# Shaping a minibinder against a DUF4325 protein

Our starting design was a helical minibinder of 82 residues, modelled against a DUF4325 domain-containing protein from Nostocales.

The starting binder: MRRRRELKRKLYKILQKPNFEVDVDELVEVLREELSEEIIEKVKRLVEEMREIAERLGEGAFNQYFASKYIVEFIIEKLEKQ

The target: MNRFIFPTAQSENTVTVCITDVLGDKFCVVCEDGKRVYEHIAAVFNAGKRVRLSFKNGEDITSAFLAEAFFRLYANYPEELVDTSLSIADVNSDDAADIECIIQDVKDFLKNPQRFRDAIVAVMGEDSL

Structure prediction before any mutation:
């Protein structure tokens, strides 16, 4: 399923969440921004609706911001629900590819988080957890 | 004068590199006026450790996310203790 939908695909059961409106800022850089965006998406999901997440006017979109938002979504909701209920709008093709890579990485982490914990302990010791 | 949010933005952009190939000179330049040489050397050590973790895991955006978040939070903690 192609999650990248352009603005004309609106329905009454879909709520547009504009990232810059949520953040009050065009820069989408820090992890705390990702948490705030997650909270708005989650509220819509809990109301039984779908989300059109709009990147309109956003700048400096980073892995930290994206991964924090998507990690929380996929950790707290069934994978199929997120995949079918979240669409991404107002992104160029390069950003769309980056977002898809991050979503796949989040899914891979959640399937085997012990692998990541083991690597952290091996390099930094158990105190790092 | 200094805004923590703006510093975090700089740090995340420097640290989120493919294969965790961070420009360490750029990182040190940002930190030189913020932290002691001792703490900067610890940050450089963390970069090396995160690269080693990335090698074990076979890369991915999560490694960049985890590594950058860990290092930024360490830096902010040290700034708050000064």
């Amino acid at each position: 399923m192609n999650r990248f939908i352009f603005p004309t695909a609106q329905s009454e059961n879909t709520v547009t969440v504009c990232i810059t409106d949520v953040l009050g800022d065009k820069f989408c850089v820090v992890c705390e921004d990702g948490k705030r965006v997650y909270e708005h998406i989650a509220a819509v999901f809990n109301a039984g609706k779908r989300v059109r997440l709009s990147f309109k006017n956003g700048e400096d979109i980073t892995s930290a911001f994206l991964a924090e938002a998507f990690f929380r979504l996929y950790a707290n909701y069934p994978e199929e629900l997120v995949d079918t209920s979240l669409s991404i709008a107002d992104v160029n093709s390069d950003d769309a590819a980056d977002i898809e890579c991050i979503i796949q990485d989040v899914k891979d982490f959640l399937k085997n988080p012990q692998r990541f914990r083991d690597a952290i302990v091996a390099v930094m010791g158990e105190d790092s957890l | 004068m200094r805004r923590r949010r703006e510093l975090k933005r700089k740090l995340y952009k420097i640290l989120q590199k493919p294969n965790f190939e961070v420009d360490v000179d750029e990182l040190v330049e940002v930190l030189r006026e913020e932290l002691s040489e001792e703490i900067i050397e610890k940050v450089k050590r963390l970069v090396e450790e995160m690269r080693e973790i990335a090698e074990r895991l076979g890369e991915g955006a999560f490694n960049q996310y985890f590594a950058s978040k860990y290092i930024v939070e360490f830096i902010i903690e040290k700034l708050e203790k000064q």

Helix 1 of the binder lay along the target's V29, V30 and C31, pairing basic side chains with nearby acids. Helix 3 set I53 and L57 against a largely hydrophobic target stretch from R115 to M124. Helix 4 placed F62 on the target's F109 and F116, and Y65 beside its A64, A67 and E68.

Every structure and binding effect I'll describe was computed, not measured.

## The edges of helix 4

If I had to sum up the prediction for our first mutation, N63D, in a word, it'd be neutral. The asparagine only grazed the target's F116, and aspartate made no lasting contact, so there was probably little to lose. The start remained the working design.

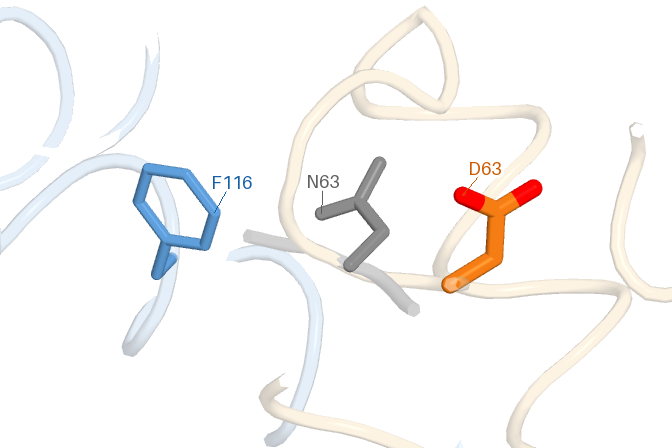
N63D beside target F116, with the old side chain gray, the new one orange and the target blue. In every panel, a dashed line is a polar contact in that particular model; the discussion ignores those that don't recur across predictions.

The sequence containing A61P and E73D was predicted to bind more tightly, and became the working design. Proline gave up a backbone hydrogen bond to target D105 but extended its packing from I102 and D105 to C101. Binder position 73 stayed off the target, while K69 lost its salt bridge to target E68. Proline may have steadied the start of helix 4, though neither mutation was tested alone.

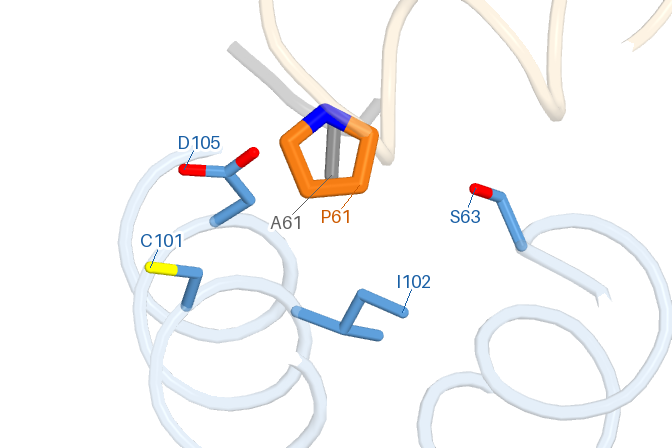
A61P with target C101, I102 and D105.

## Helix 3 and its neighbours

The binder was next changed by R56E and F66Y. What followed for predicted binding was severe impairment. Arginine had stretched across target A119, A122 and V123, whereas glutamate hardly reached A119. Tyrosine kept the contact with target I120. Lost packing or a hydroxyl in greasy surroundings could have been responsible.

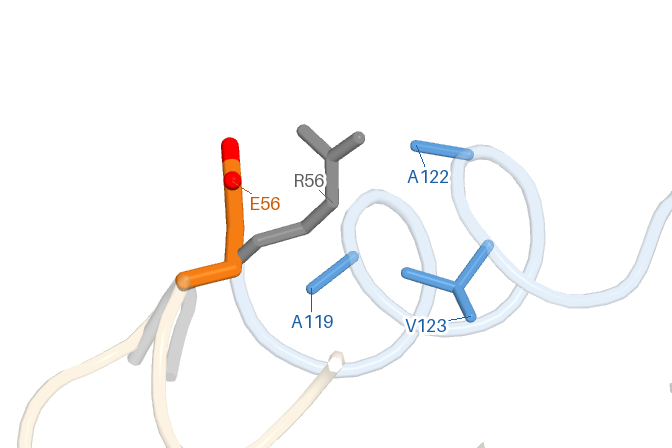
R56E with target A119, A122 and V123.

I'd sum up the forecast for E52I with L57Q as much worse. E52 had rested on target V123, and L57 on R115, F116 and A119. The variant could not be placed reliably, so I can only suspect that polar glutamine suited that surface poorly.

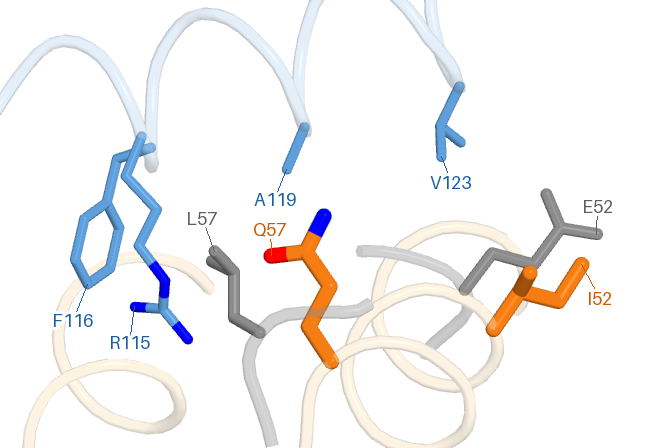
L57Q and E52I, laid onto the earlier design's pose, with target R115, F116, A119 and V123.

With E49W and K69Y, the sequence was expected to bind far more loosely. E49 had lain against target V123 and M124, and K69 against C31. The rings may have been too bulky, but there was no trustworthy arrangement to inspect.

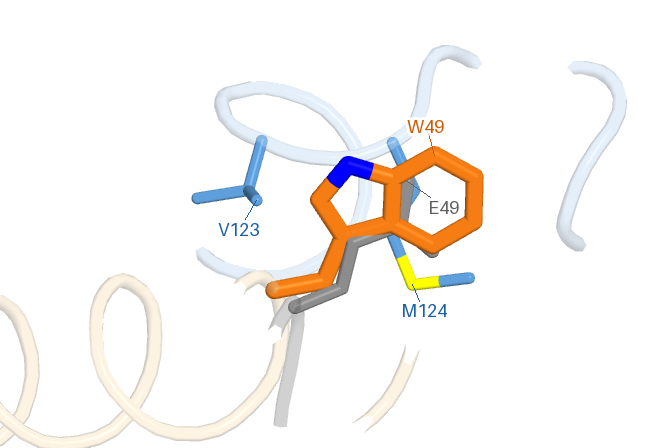
E49W with target V123 and M124.

Then came R5H and I53A, and computed binding fell steeply. R5 had paired with target D25 and D33, while I53 had nestled among A119, I120, V123 and M124. Alanine would plausibly leave a hollow there, although the variant's placement was uncertain and either mutation could have mattered.

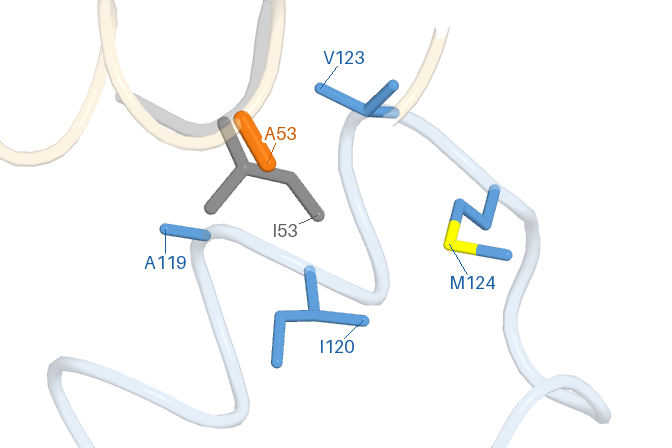
I53A with target A119, I120, V123 and M124.

## Around the target's V30 and C31

For Y12W with E49Y, my word for the prediction would be worse. Tryptophan still met target V30, C31 and A64, and tyrosine still met V123 and M124. However, binder Q16 lost its hydrogen bond to the target's S63 backbone, and K69 left target C31. Perhaps the larger rings nudged the interface apart.

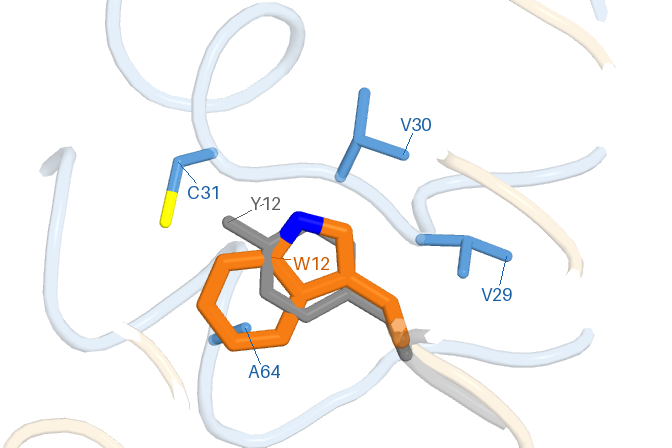
Y12W with target V29, V30, C31 and A64.

The sequence carrying K8L alone bound more tightly in the model, and was carried forward. Lysine had formed a salt bridge with target E32, while leucine merely brushed V30. Those contacts don't explain the gain, but the salt bridge was evidently dispensable.

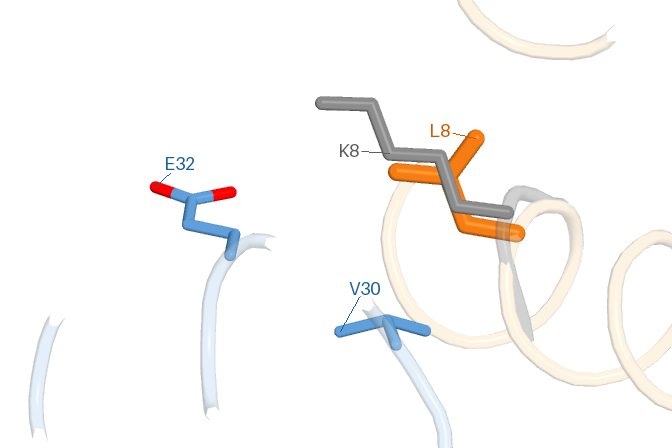
K8L with target V30 and E32.

The next trial made the single change Y65F, and what followed was a large predicted loss. The ring stayed against target C31, A64 and A67, but its contact and hydrogen bond with E68 vanished. Binder Q16 also let go of target A64, and R56 of A119. Since only a hydroxyl was removed, I'd infer that its bond helped position the wider interface.

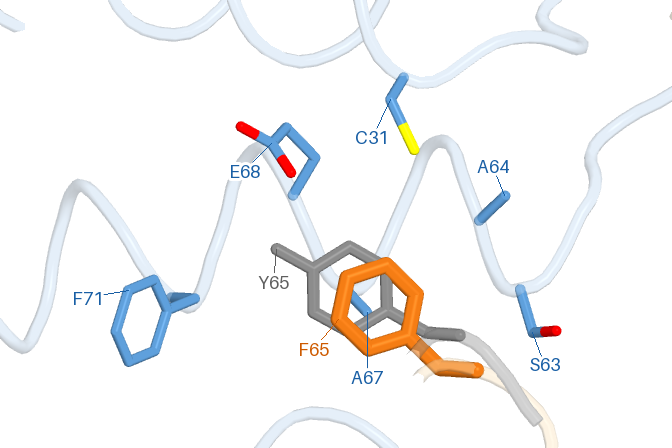
Y65F with target C31, A64, A67 and E68.

## The target's loops and the M124 patch

In brief, the outlook for E49R, L57F, F66V and K69A together was far worse. The original residues had covered much of the target's hydrophobic stretch, including F116, I120 and M124, as well as C31. No dependable complex emerged, leaving the cause unresolved.

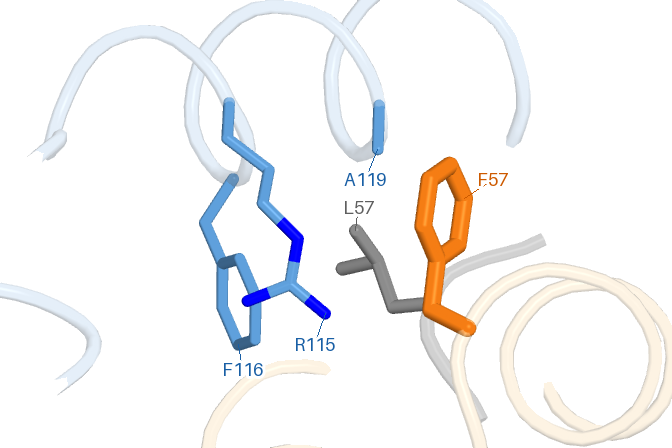
L57F with target R115, F116 and A119.

The sequence containing R5M, R9F, E49F and R56I was predicted to hold much more loosely. In the working design, R5 paired with target D33 and R9 with D25, and those bridges disappeared. F9 and F49 preserved their predecessors' packing, but I56 kept only target A119, losing A122 and V123. Extra hydrophobicity apparently could not replace charge and reach.

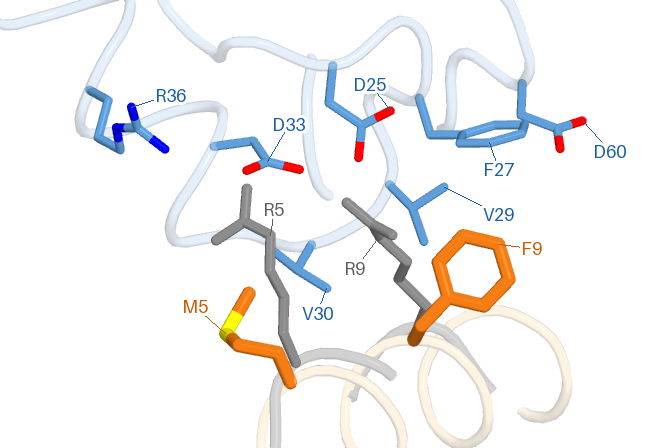
R9F and R5M with target D25, F27, V29, V30 and D33.

After R9K and Y70K, modelled binding was badly impaired. K9 still lay on target F27 and V29 but missed D25, despite keeping the positive charge. K70 abandoned target M124 and only skimmed S128. Either loss might have contributed.

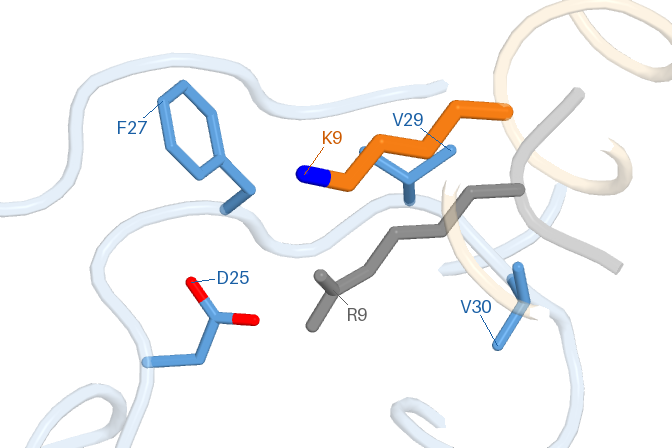
R9K with target D25, F27, V29 and V30.

If I had to sum up R5Y, Q16D, M50N and Y70Q, the predicted verdict would be better, and all four entered the working design. Y5 traded the salt bridge with target D33 for packing on V30. D16 released target A64 but settled against T62 and hydrogen-bonded to both the backbone and side chain of S63, as a short carboxylate often does near a helix's start. N50 largely withdrew from target M124, while Q70 stayed on it. Binder Y12 also reached target V29, and K69 regained E68. The credit belonged to the set.

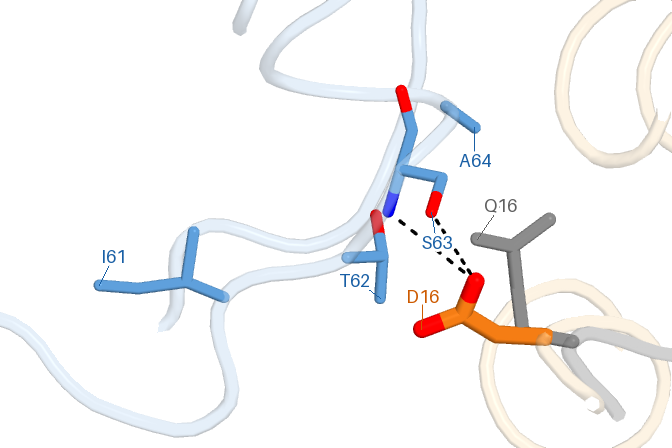
Q16D with target I61, T62, S63 and A64.

The sequence with E49Q was computed to bind about as tightly as before, and was not kept. Glutamine leaned on target V123 and M124 just as glutamate had, suggesting that shape mattered more here than negative charge.

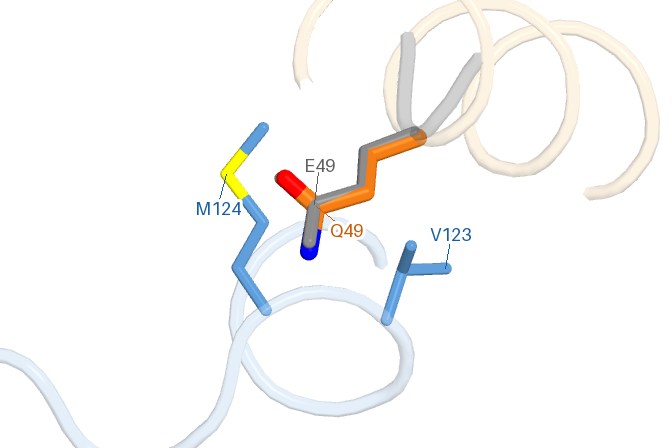
E49Q with target V123 and M124.

## The middle of helix 4

The binder was then changed by K17A and Q64I. Predicted binding improved, and both were retained. Binder position 17 had no persistent target contact either way, while position 64 exchanged a hydrogen bond to target S63 for packing against it. Isoleucine may have fitted more snugly, but its effect was not isolated.

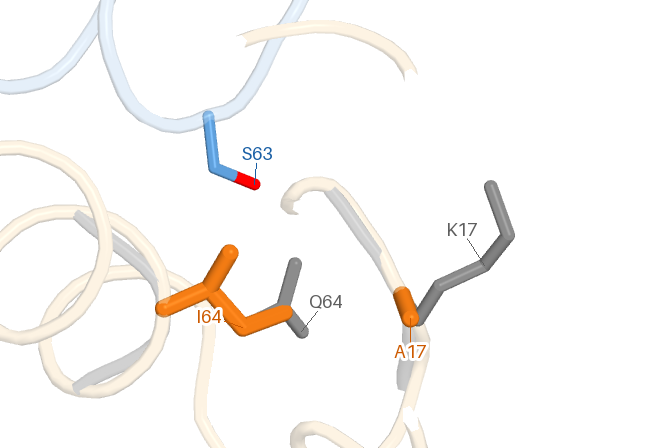
Q64I and K17A with target S63.

My one-word summary of the prediction for the binder mutations E33D and F66M would be neutral, so the working design stood. The loop residue remained off the interface, and methionine swapped target I120 for F116, perhaps an even exchange of hydrophobic contact.

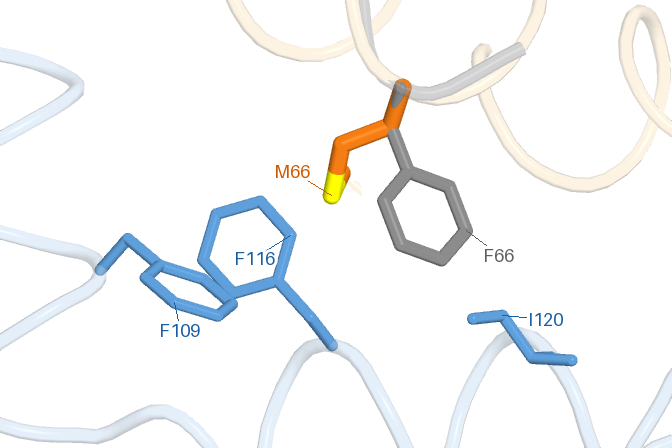
F66M with target F109, F116 and I120.

The sequence containing E49K, N63D, Y65R and K69A was expected to bind far more weakly. K49 retained target V123 and M124, but D63 drew back from F116. R65 formed a salt bridge with target E68 yet lost C31, while A69 lost E68 and scarcely reached C31. Binder F62 also parted from target D105. A new ion pair seemingly could not offset all that.

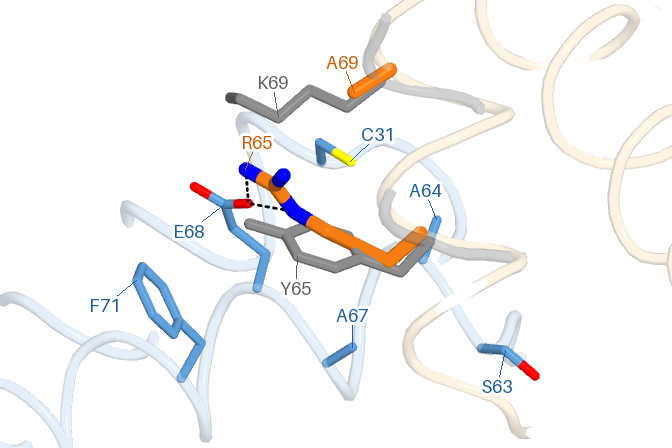
Y65R and K69A with target C31, A64, A67 and E68.

## The whole interface

The best design carried R5Y, K8L, Q16D, K17A, M50N, A61P, Q64I, Y70Q and E73D. It was predicted to bind far better than the start, with a confidently modelled interface.

Its sequence: MRRRYELLRKLYKILDAPNFEVDVDELVEVLREELSEEIIEKVKRLVEENREIAERLGEGPFNIYFASKQIVDFIIEKLEKQ

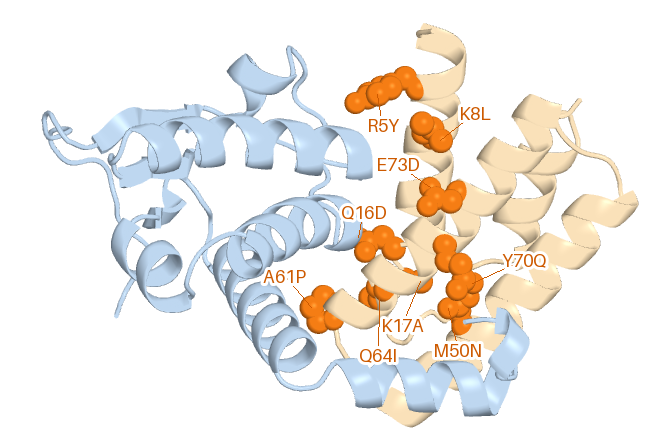
The final complex, with the target pale blue, the binder pale orange and side chains that differ from the start as orange spheres.

So what did this target want? Most clearly, the predictions favored tyrosine at binder position 65, with its ring on target C31, A64 and A67 and its hydroxyl on E68. Hydrophobic I53, L57, F62 and F66, helped by the long R56, covered the target's surface from F109 to M124. On helix 1, R9 reached target D25 and Y12 lay over V29 to C31.

The predictions also favored leucine at binder position 8 and, within combinations, Y5 on target V30, D16 and I64 at target S63, and P61 beside target C101.

They argued against removing the Y65 hydroxyl. Less certainly, because the mutations came in groups, they disfavored shrinking I53, replacing R9, R56 or L57, and putting aromatic or basic side chains at position 49, where glutamate or glutamine sufficed.